Biochemist: The target is a DUF4377 domain-containing protein from Pseudomonadota, possibly just one domain of it: MSYRLTLLALGAALLAGCASPTAPARQGPAPAMEQLQGEWKQTGAGDKGILLRIDQQRLFAKAGCNGMFGPAAIDGGKLRAERLASTLMMCPPEAMQRDAKLSRQLEAGMDVSLDGERLKLSDGKDALIFERQPQGEIKFIYVAAERKACTGVAPMQCLQVRADKSKPWELHYGEIEGFQPEPGVAYRLRIKEVKVDNPPADASSIRWILDLVVEQEVVKKP

The starting nanobody, numbered sequentially along the chain, is: QVQLVESGGGLVQPGGSLRLSCAASGFISLIVAIGWYRQAPGKQRELVARFSSGRTKTYADSVKGRFTISGDNAKNTVYLQMNSLKPEDTAVYYCNAEVLASPWGFEPSSYWGQGTQVTVSS

Structure prediction before any mutation:
């Protein structure tokens, strides 16, 4: 239960004469919106985890099917979204229900705490634990319809990539995280390029993480 | 990131009906609003009917009670049923979608279809 390590066993306390009969867990001040800036992914839920992004006074969230977004602020130690707009996909009821629940929770306001790179949102029934996603440079690349034989540690099949259509294809000796290309389909991708600190000697110093498939085109005909 | 293809326009008599279709393809999972606009000769493009967040429908006052927007999720298609057509409804009808740039996203961009002509001749 990693989030309980973020609660304040040793945190600074505001002591102004609060004689509560409950045993106090002392807490530091609630975080400000500026401390929450960035992208967050719910821990322990794999690919189905909640995605959360804070950008200035705006919030994006996705729990199942549709993304939701709108103005947000911290008020009285609660992160609260104002009237969230959403995308318009129709999905199985369970996914739609997860979206609706999260929307209600965020609009009602959730207690917020931050411990390093871990963010906790709580409404007294649920505790949502997030880890900050790495920052990186947004780039656009083209991916060819076919891999090409190449030699890394051993013979392999490399993605062929280029920065723009005027450039020659280059071999990419890894995968793009979150990207599952179909044979015969060419792509234009928006990716996040993340530097790897102290990479192993035979590994890339760069991670490419799929942000959005911008375009795709079937180039192979039956 | 989305392609929109309209169909169903044509020539009708006043009081007649038409059903316009807008088939959407591409990254339709990022659509936050989709609907219909029209532009008559010499006039500015105006909203006719639109789906938005929560699948809320919005209609221009001039078409309320006569036009109905609907969708078919299986075909990724939005329809405009136009009943009790008037000569004033003559225009090019455009499908429009507002689409997020990213699954993490804010700031939608507009995408437009090519338009379909609707002519109501008196």
């Amino acid at each position: 239960m990693s989030y309980r390590l973020t609660l304040l066993a040793l945190g600074a306390a505001l002591l102004a004469g609060c004689a509560s009969p409950t045993a106090p867990a002392r807490q530091g001040p609630a975080p400000a919106m500026e401390q929450l800036q960035g992208e967050w992914k719910q821990t322990g839920a794999g690919d189905k985890g909640i995605l959360l992004r804070i950008d200035q006074q705006r919030l994006f969230a996705k729990a199942g099917c549709n993304g939701m977004f709108g103005p947000a602020a911290i008020d009285g130690g609660k992160l609260r979204a104002e009237r969230l707009a959403s995308t318009l996909m129709m999905c199985p009821p369970e996914a739609m229900q997860r979206d609706a629940k999260l929307s209600r929770q965020l609009e009602a306001g959730m207690d917020v705490s931050l411990d390093g790179e871990r963010l906790k949102l709580s409404d007294g029934k649920d505790a949502l634990i997030f880890e900050r996603q790495p920052q990186g440079e947004i780039k656009f690349i083209y991916v060819a319809a076919e891999r090409k034989a190449c030699t890394g540690v051993a013979p392999m099949q490399c993605l062929q990539v280029r920065a723009d259509k005027s450039k020659p294809w280059e071999l990419h000796y890894g995968e793009i995280e979150g990207f599952q290309p179909e044979p015969g389909v060419a792509y234009r991708l928006r990716i996040k390029e993340v530097k790897v600190d102290n990479p192993p000697a035979d590994a890339s110093s760069i991670r490419w993480i799929l942000d959005l498939v911008v375009e795709q085109e079937v180039v192979k005909k039956p | 990131q989305v392609q929109l293809v309209e169909s169903g326009g044509g020539l009708v008599q006043p009081g007649g009906s038409l059903r316009l279709s807008c088939a959407a393809s591409g990254f339709i999972s990022l659509i936050v609003a989709i609907g219909w606009y029209r532009q008559a000769p010499g006039k500015q493009r105006e909203l006719v009917a639109r789906f938005s967040s929560g699948r809320t429908k919005t209609y221009a006052d001039s078409v309320k009670g006569r036009f109905t927007i609907s969708g078919d999720n299986a075909k990724n298609t939005v329809y405009l049923q136009m009943n009790s057509l008037k000569p004033e409804d003559t225009a090019v009808y455009y499908c429009n979608a507002e689409v997020l740039a990213s699954p993490w996203g804010f700031e939608p961009s507009s995408y437009w279809g090519q338009g379909t002509q609707v002519t109501v001749s008196s």

Structural biologist: All structures and effects on binding here are computed by a prediction model rather than measured.

Biochemist: The first trial is S53A+T56P, in the binder's CDR2. What do the original residues touch?

Structural biologist: Ser53 rests against the target's Ala85 and hydrogen-bonds to the backbone of its Ser86, while Thr56 has no consistent contact. Predicted affinity decreases sharply, and the variant cannot be placed reliably. Alanine lacks the hydroxyl for that bond and proline restricts the backbone, so either could be responsible.

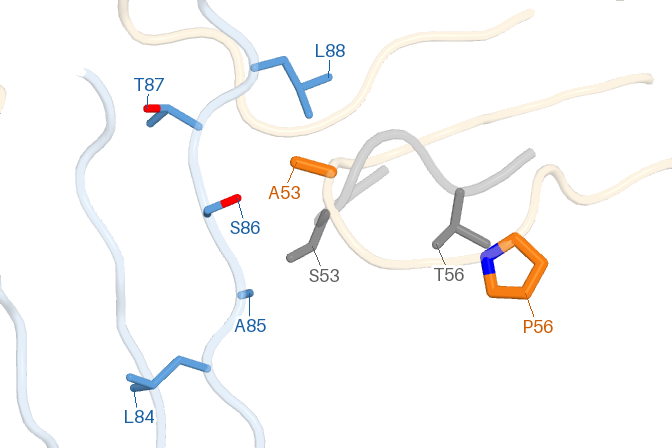
S53A+T56P laid onto the earlier design's pose near target residues Leu84 to Leu88, with old side chains gray, new ones orange and target residues blue. Each close-up shows one of several predicted models, with close polar atoms joined by dashes; some don't hold up in repeat predictions, and the text doesn't count them.

Biochemist: What about A33L+S52W, again on the starting design?

Structural biologist: Ala33 in CDR1 and Ser52 in CDR2 both graze the target's Leu88. The pair is predicted to impair binding severely, leaving no dependable pose. Two larger side chains may crowd Leu88, though their effects cannot be separated.

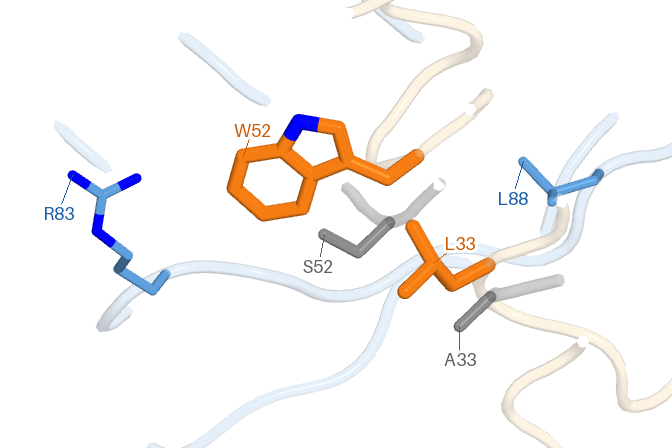
A33L+S52W beside the target's Arg83 and Leu88.

Biochemist: And S53A by itself?

Structural biologist: This takes the hydroxyl from the serine that touches the target's Ala85 and bonds to its Ser86 backbone. It is expected to reduce affinity greatly, and the pose becomes uncertain. So the proline is not needed for a large loss, and I infer that the starting design leans on that hydrogen bond.

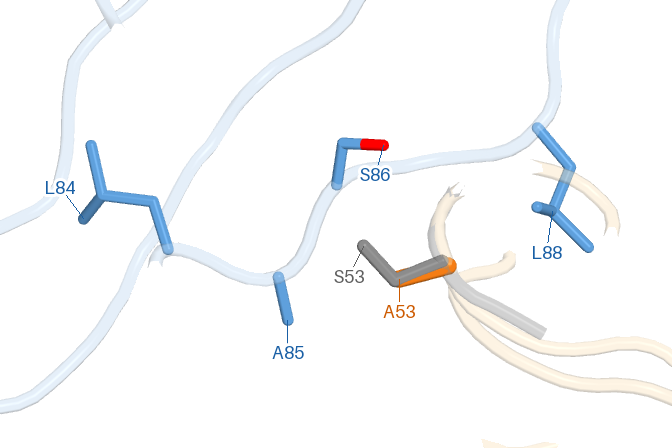
S53A with the target's Leu84, Ala85, Ser86 and Leu88.

Biochemist: How does L100F+F106M fare in CDR3?

Structural biologist: Leu100 lies against the target's Phe69. Phe106 touches that ring too, along with the target's strand residues Arg53, Asp55, Arg58, Leu59 and Phe60. Predicted affinity drops steeply, with no trustworthy placement. Flexible methionine may be a poor substitute for a flat ring there, or the larger residue at 100 may not fit.

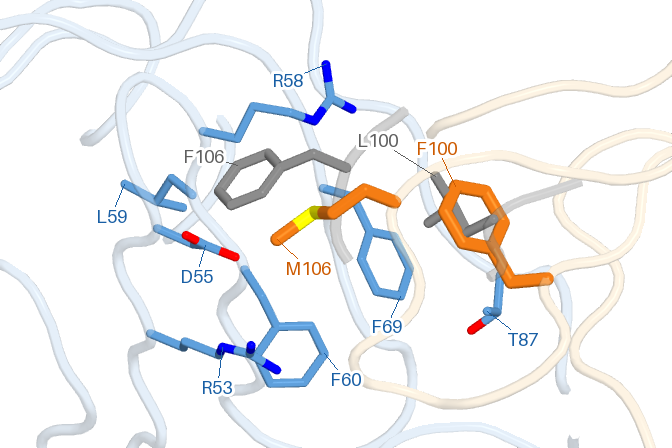
L100F+F106M among target residues including Arg53, Arg58, Phe60 and Phe69.

Biochemist: What happens with L100T+S102T?

Structural biologist: Leu100 meets the target's Phe69, and Ser102, also in CDR3, brushes its Arg190. These substitutions are predicted to impair binding. Thr100 still reaches Phe69, while Thr102 has no lasting contact. A shorter, more polar side chain plausibly covers the aromatic ring less well, but position 102 could contribute too.

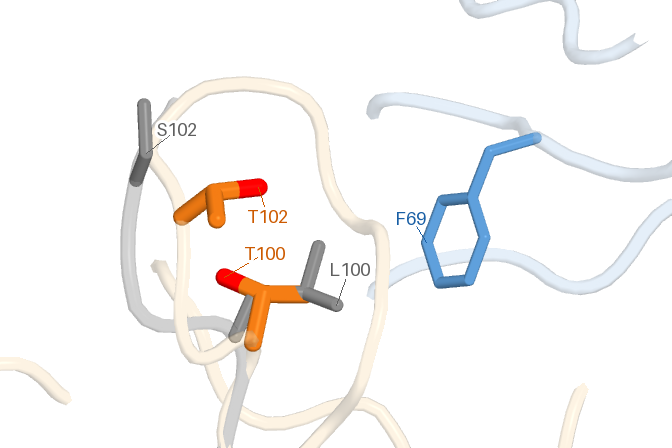
L100T+S102T near the target's Phe69, with the old binder laid onto the new pose.

Biochemist: Back in CDR2, what does F51M+G54L do?

Structural biologist: Phe51 has only a glancing contact with the target's Leu88, and Gly54 with its Ser86. Predicted affinity decreases, and the binder's position is unclear. Such faint contacts explain little. Losing the ring might unsettle CDR2, or leucine might not suit the surroundings of position 54.

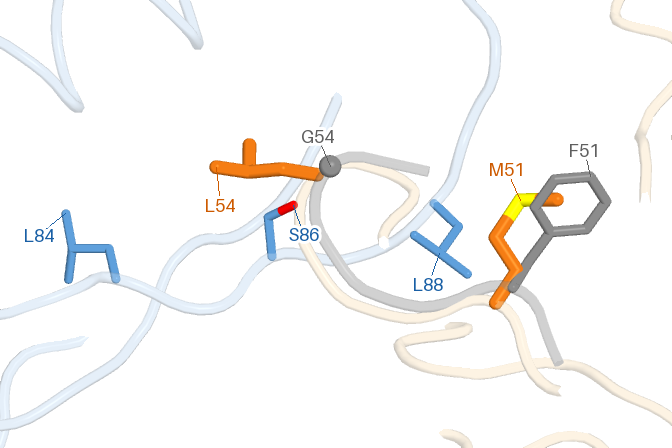
F51M+G54L with the target's Leu84, Ser86 and Leu88.

Biochemist: Next is A33Y+F106H.

Structural biologist: Ala33 sits at the edge of the target's Leu88, and Phe106 nestles among its Arg53, Arg58, Phe60, Phe69 and their neighbors. The combination is expected to reduce affinity, and no reliable pose emerges. Histidine keeps a ring but is smaller and more polar, and tyrosine adds considerable bulk at 33. Either might disturb the fit.

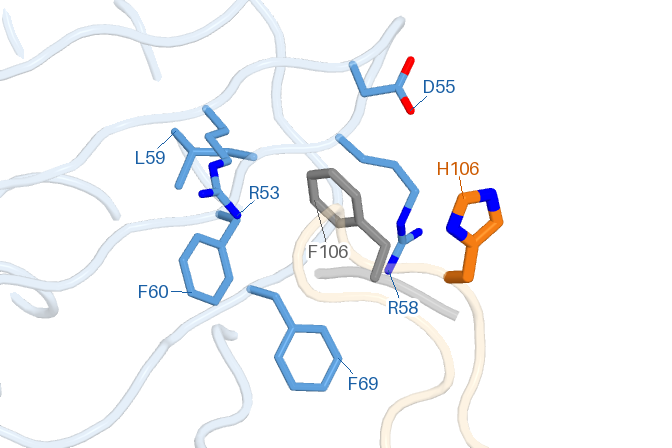
F106H with the target's Arg53, Asp55, Arg58, Leu59, Phe60 and Phe69.

Biochemist: What about E107L alone?

Structural biologist: The binder's Glu107, in CDR3, forms a salt bridge with the target's Arg58. With leucine there, predicted affinity decreases and the placement is doubtful. Leucine cannot pair with a positive charge, so the lost bridge is the likely cause. The starting design is still the running best.

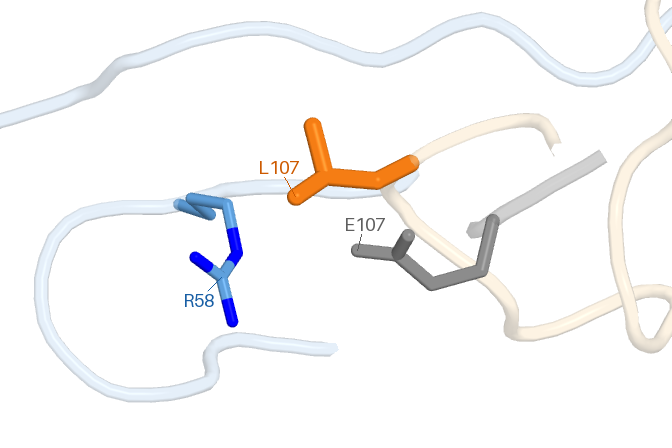
E107L beside the target's Arg58.

Biochemist: How does G54R+W104G compare with it?

Structural biologist: Gly54 just skims the target's Ser86. Trp104, in CDR3, lies against the target's Glu39, Leu51 and Arg53, and its backbone hydrogen-bonds to that arginine. Predicted affinity increases, making this the running best.

Arg54 forms a salt bridge with the target's own Glu107 and a hydrogen bond to its Leu84 backbone, despite coming close to its positively charged Arg83. Gly104 keeps the backbone bond to Arg53. The binder's Ser53 now rests against the target's Ser86 without bonding to it, and the binder's Arg55 loses a hydrogen bond to the target's Leu88 backbone. The new polar contacts may outweigh these losses, or removing tryptophan may let CDR3 settle, so neither substitution gets sole credit.

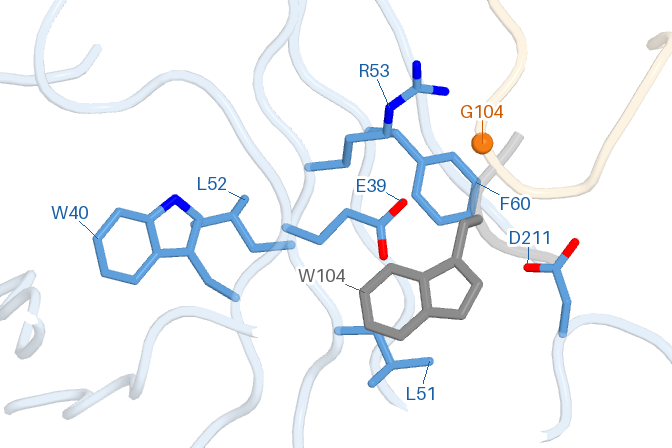
W104G with target residues including Glu39, Leu51, Arg53 and Phe60.

Biochemist: With those two carried forward, what does P108T do?

Structural biologist: Pro108, in CDR3, has no regular contact with the target. The substitution is predicted to improve binding and joins the running best. Thr108 makes no regular contact either. Elsewhere, the binder's Ser53 regains its bond to the target's Ser86 backbone, and Phe27 in CDR1 loses touch with the target's Val214. Local contacts do not explain the gain, though replacing proline might relax the loop.

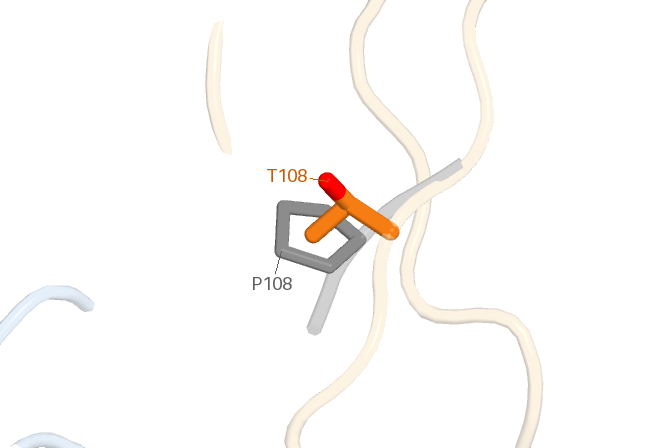
P108T, with no target residue close enough to be drawn.

Biochemist: And A33G+F106Y on that design?

Structural biologist: Ala33 is the light contact with the target's Leu88, and Phe106 here touches its Asp55, Arg58, Leu59, Phe60 and Phe69. A large decrease in affinity is predicted, with no credible pose. The tyrosine hydroxyl may find no room, or glycine may loosen CDR1. Every substitution at 33 or 106 so far accompanies a loss, but always with a second change.

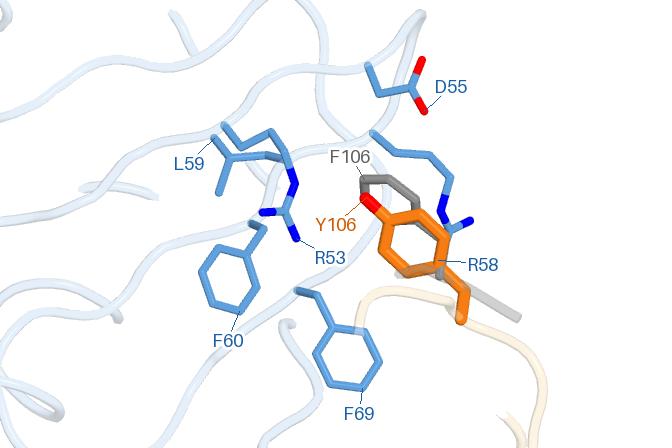
F106Y with target residues including Asp55, Arg58, Phe60 and Phe69.

Biochemist: What comes of S102E+G104S?

Structural biologist: Ser102 grazes the target's Arg190, and Gly104 bonds through its backbone to the target's Arg53. This pair is expected to enhance affinity, and it becomes part of the running best.

Ser104 keeps that bond and adds contact with the target's Phe60, while Glu102 only brushes the target's Arg53. The binder's Pro103 gains contact with the target's Arg190 and its Phe27 returns to Val214, but its Ser53 again loses the bond to Ser86. Serine may fill a small gap, and a negative charge may suit the nearby arginines, although Glu102 shows no salt bridge. Their shares are unknown.

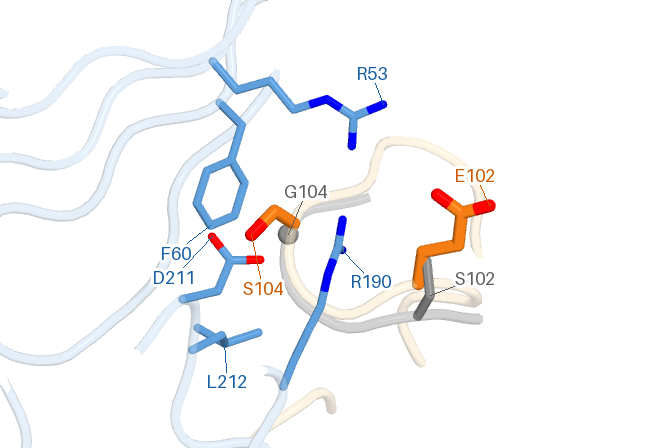
S102E+G104S with target residues including Arg53, Phe60 and Arg190.

Biochemist: S53A comes up again, now on this running best. What happens?

Structural biologist: Here Ser53 lies against the target's Ala85 and Ser86 without the hydrogen bond. Predicted affinity is essentially unchanged, and serine stays. Ala53 makes the same two contacts. The hydroxyl seems to matter in the starting design, where it has a partner, and to be dispensable here, perhaps because Arg54 helps hold CDR2.

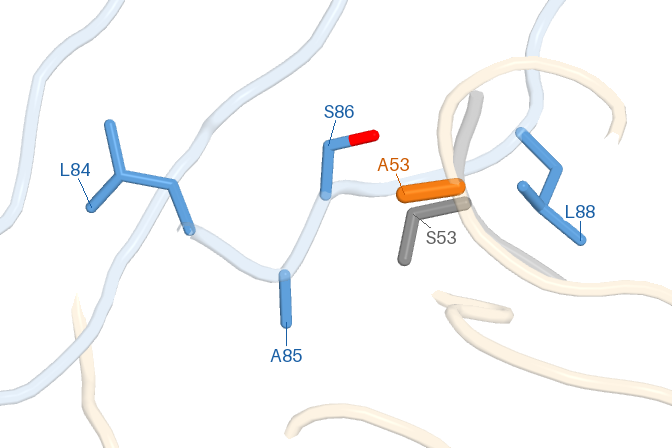
S53A with the target's Leu84, Ala85, Ser86 and Leu88.

Biochemist: And G26A+S53W?

Structural biologist: Gly26, in CDR1, has no persistent contact, and Ser53 sits against the target's Ala85 and Ser86. The pair is predicted to impair binding heavily. Ala26 still makes no such contact, while Trp53 adds the target's Leu84. The binder's Phe27 moves from the target's Val214 to its Met89 and Gln216, and the binder's Ser29 bonds to the target's Val213 backbone. Meanwhile the binder's Pro103 loses both Arg190 and Leu212. The bulky ring may shift the whole binder at CDR3's expense, though alanine could also reshape CDR1.

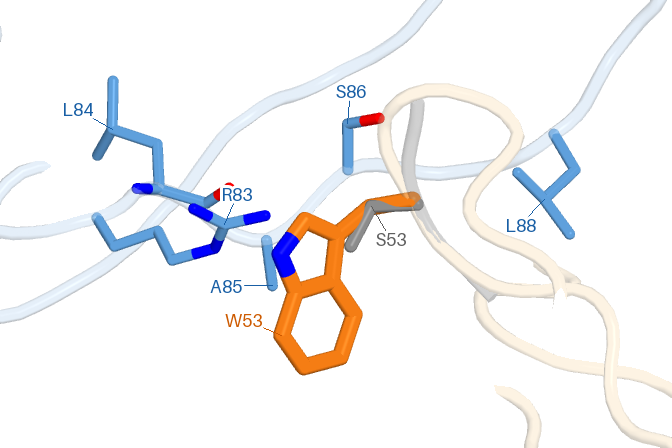
S53W with target residues Arg83 to Ser86 and Leu88.

Biochemist: Which design is best overall?

Structural biologist: The one from the S102E+G104S trial, which differs from the start by G54R+S102E+W104S+P108T. Its predicted affinity is far higher than the starting design's, and its interface is modelled with confidence. Its sequence is: QVQLVESGGGLVQPGGSLRLSCAASGFISLIVAIGWYRQAPGKQRELVARFSSRRTKTYADSVKGRFTISGDNAKNTVYLQMNSLKPEDTAVYYCNAEVLAEPSGFETSSYWGQGTQVTVSS

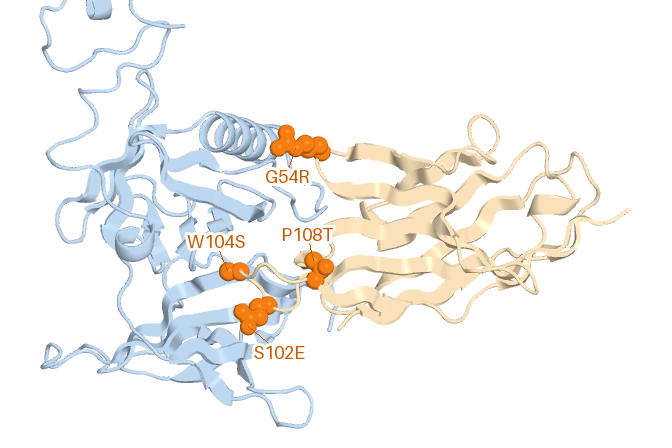
The whole final complex, with the target pale blue, the binder pale orange and side chains that differ from the start as orange spheres.

Biochemist: So what does this target want from a binder?

Structural biologist: On the target's strands, the predictions favor CDR3 with phenylalanine at 106 against Arg53, Asp55, Arg58, Leu59 and Phe60, glutamate at 107 for Arg58, and leucine at 100 for Phe69. A small residue at 104 is enough for the backbone bond to Arg53, while the binder's Pro103 covers Arg190 and Leu212. Glutamate at 102 and threonine at 108 belong to the favored design, for less certain reasons.

Along the target's loop from Arg83 to Met90, they favor a small residue at binder position 53 and arginine at 54, which in the final model touches the target's Arg83 and reaches its helical Ser103 and Glu107. The binder's Ile31 bonds backbone to backbone with Leu88, its Ser29, Val32 and framework Asn73 line the same loop, and its Phe27 meets the target's Val214 and Glu215. Those five positions are never varied, so their preferences are untested.

The predictions argue against losing the charge at binder position 107, or the hydroxyl at 53 while it holds a hydrogen bond. More tentatively, since the evidence comes from paired substitutions, they argue against bulk at 33, 52 or 53 and against replacing Leu100 or Phe106.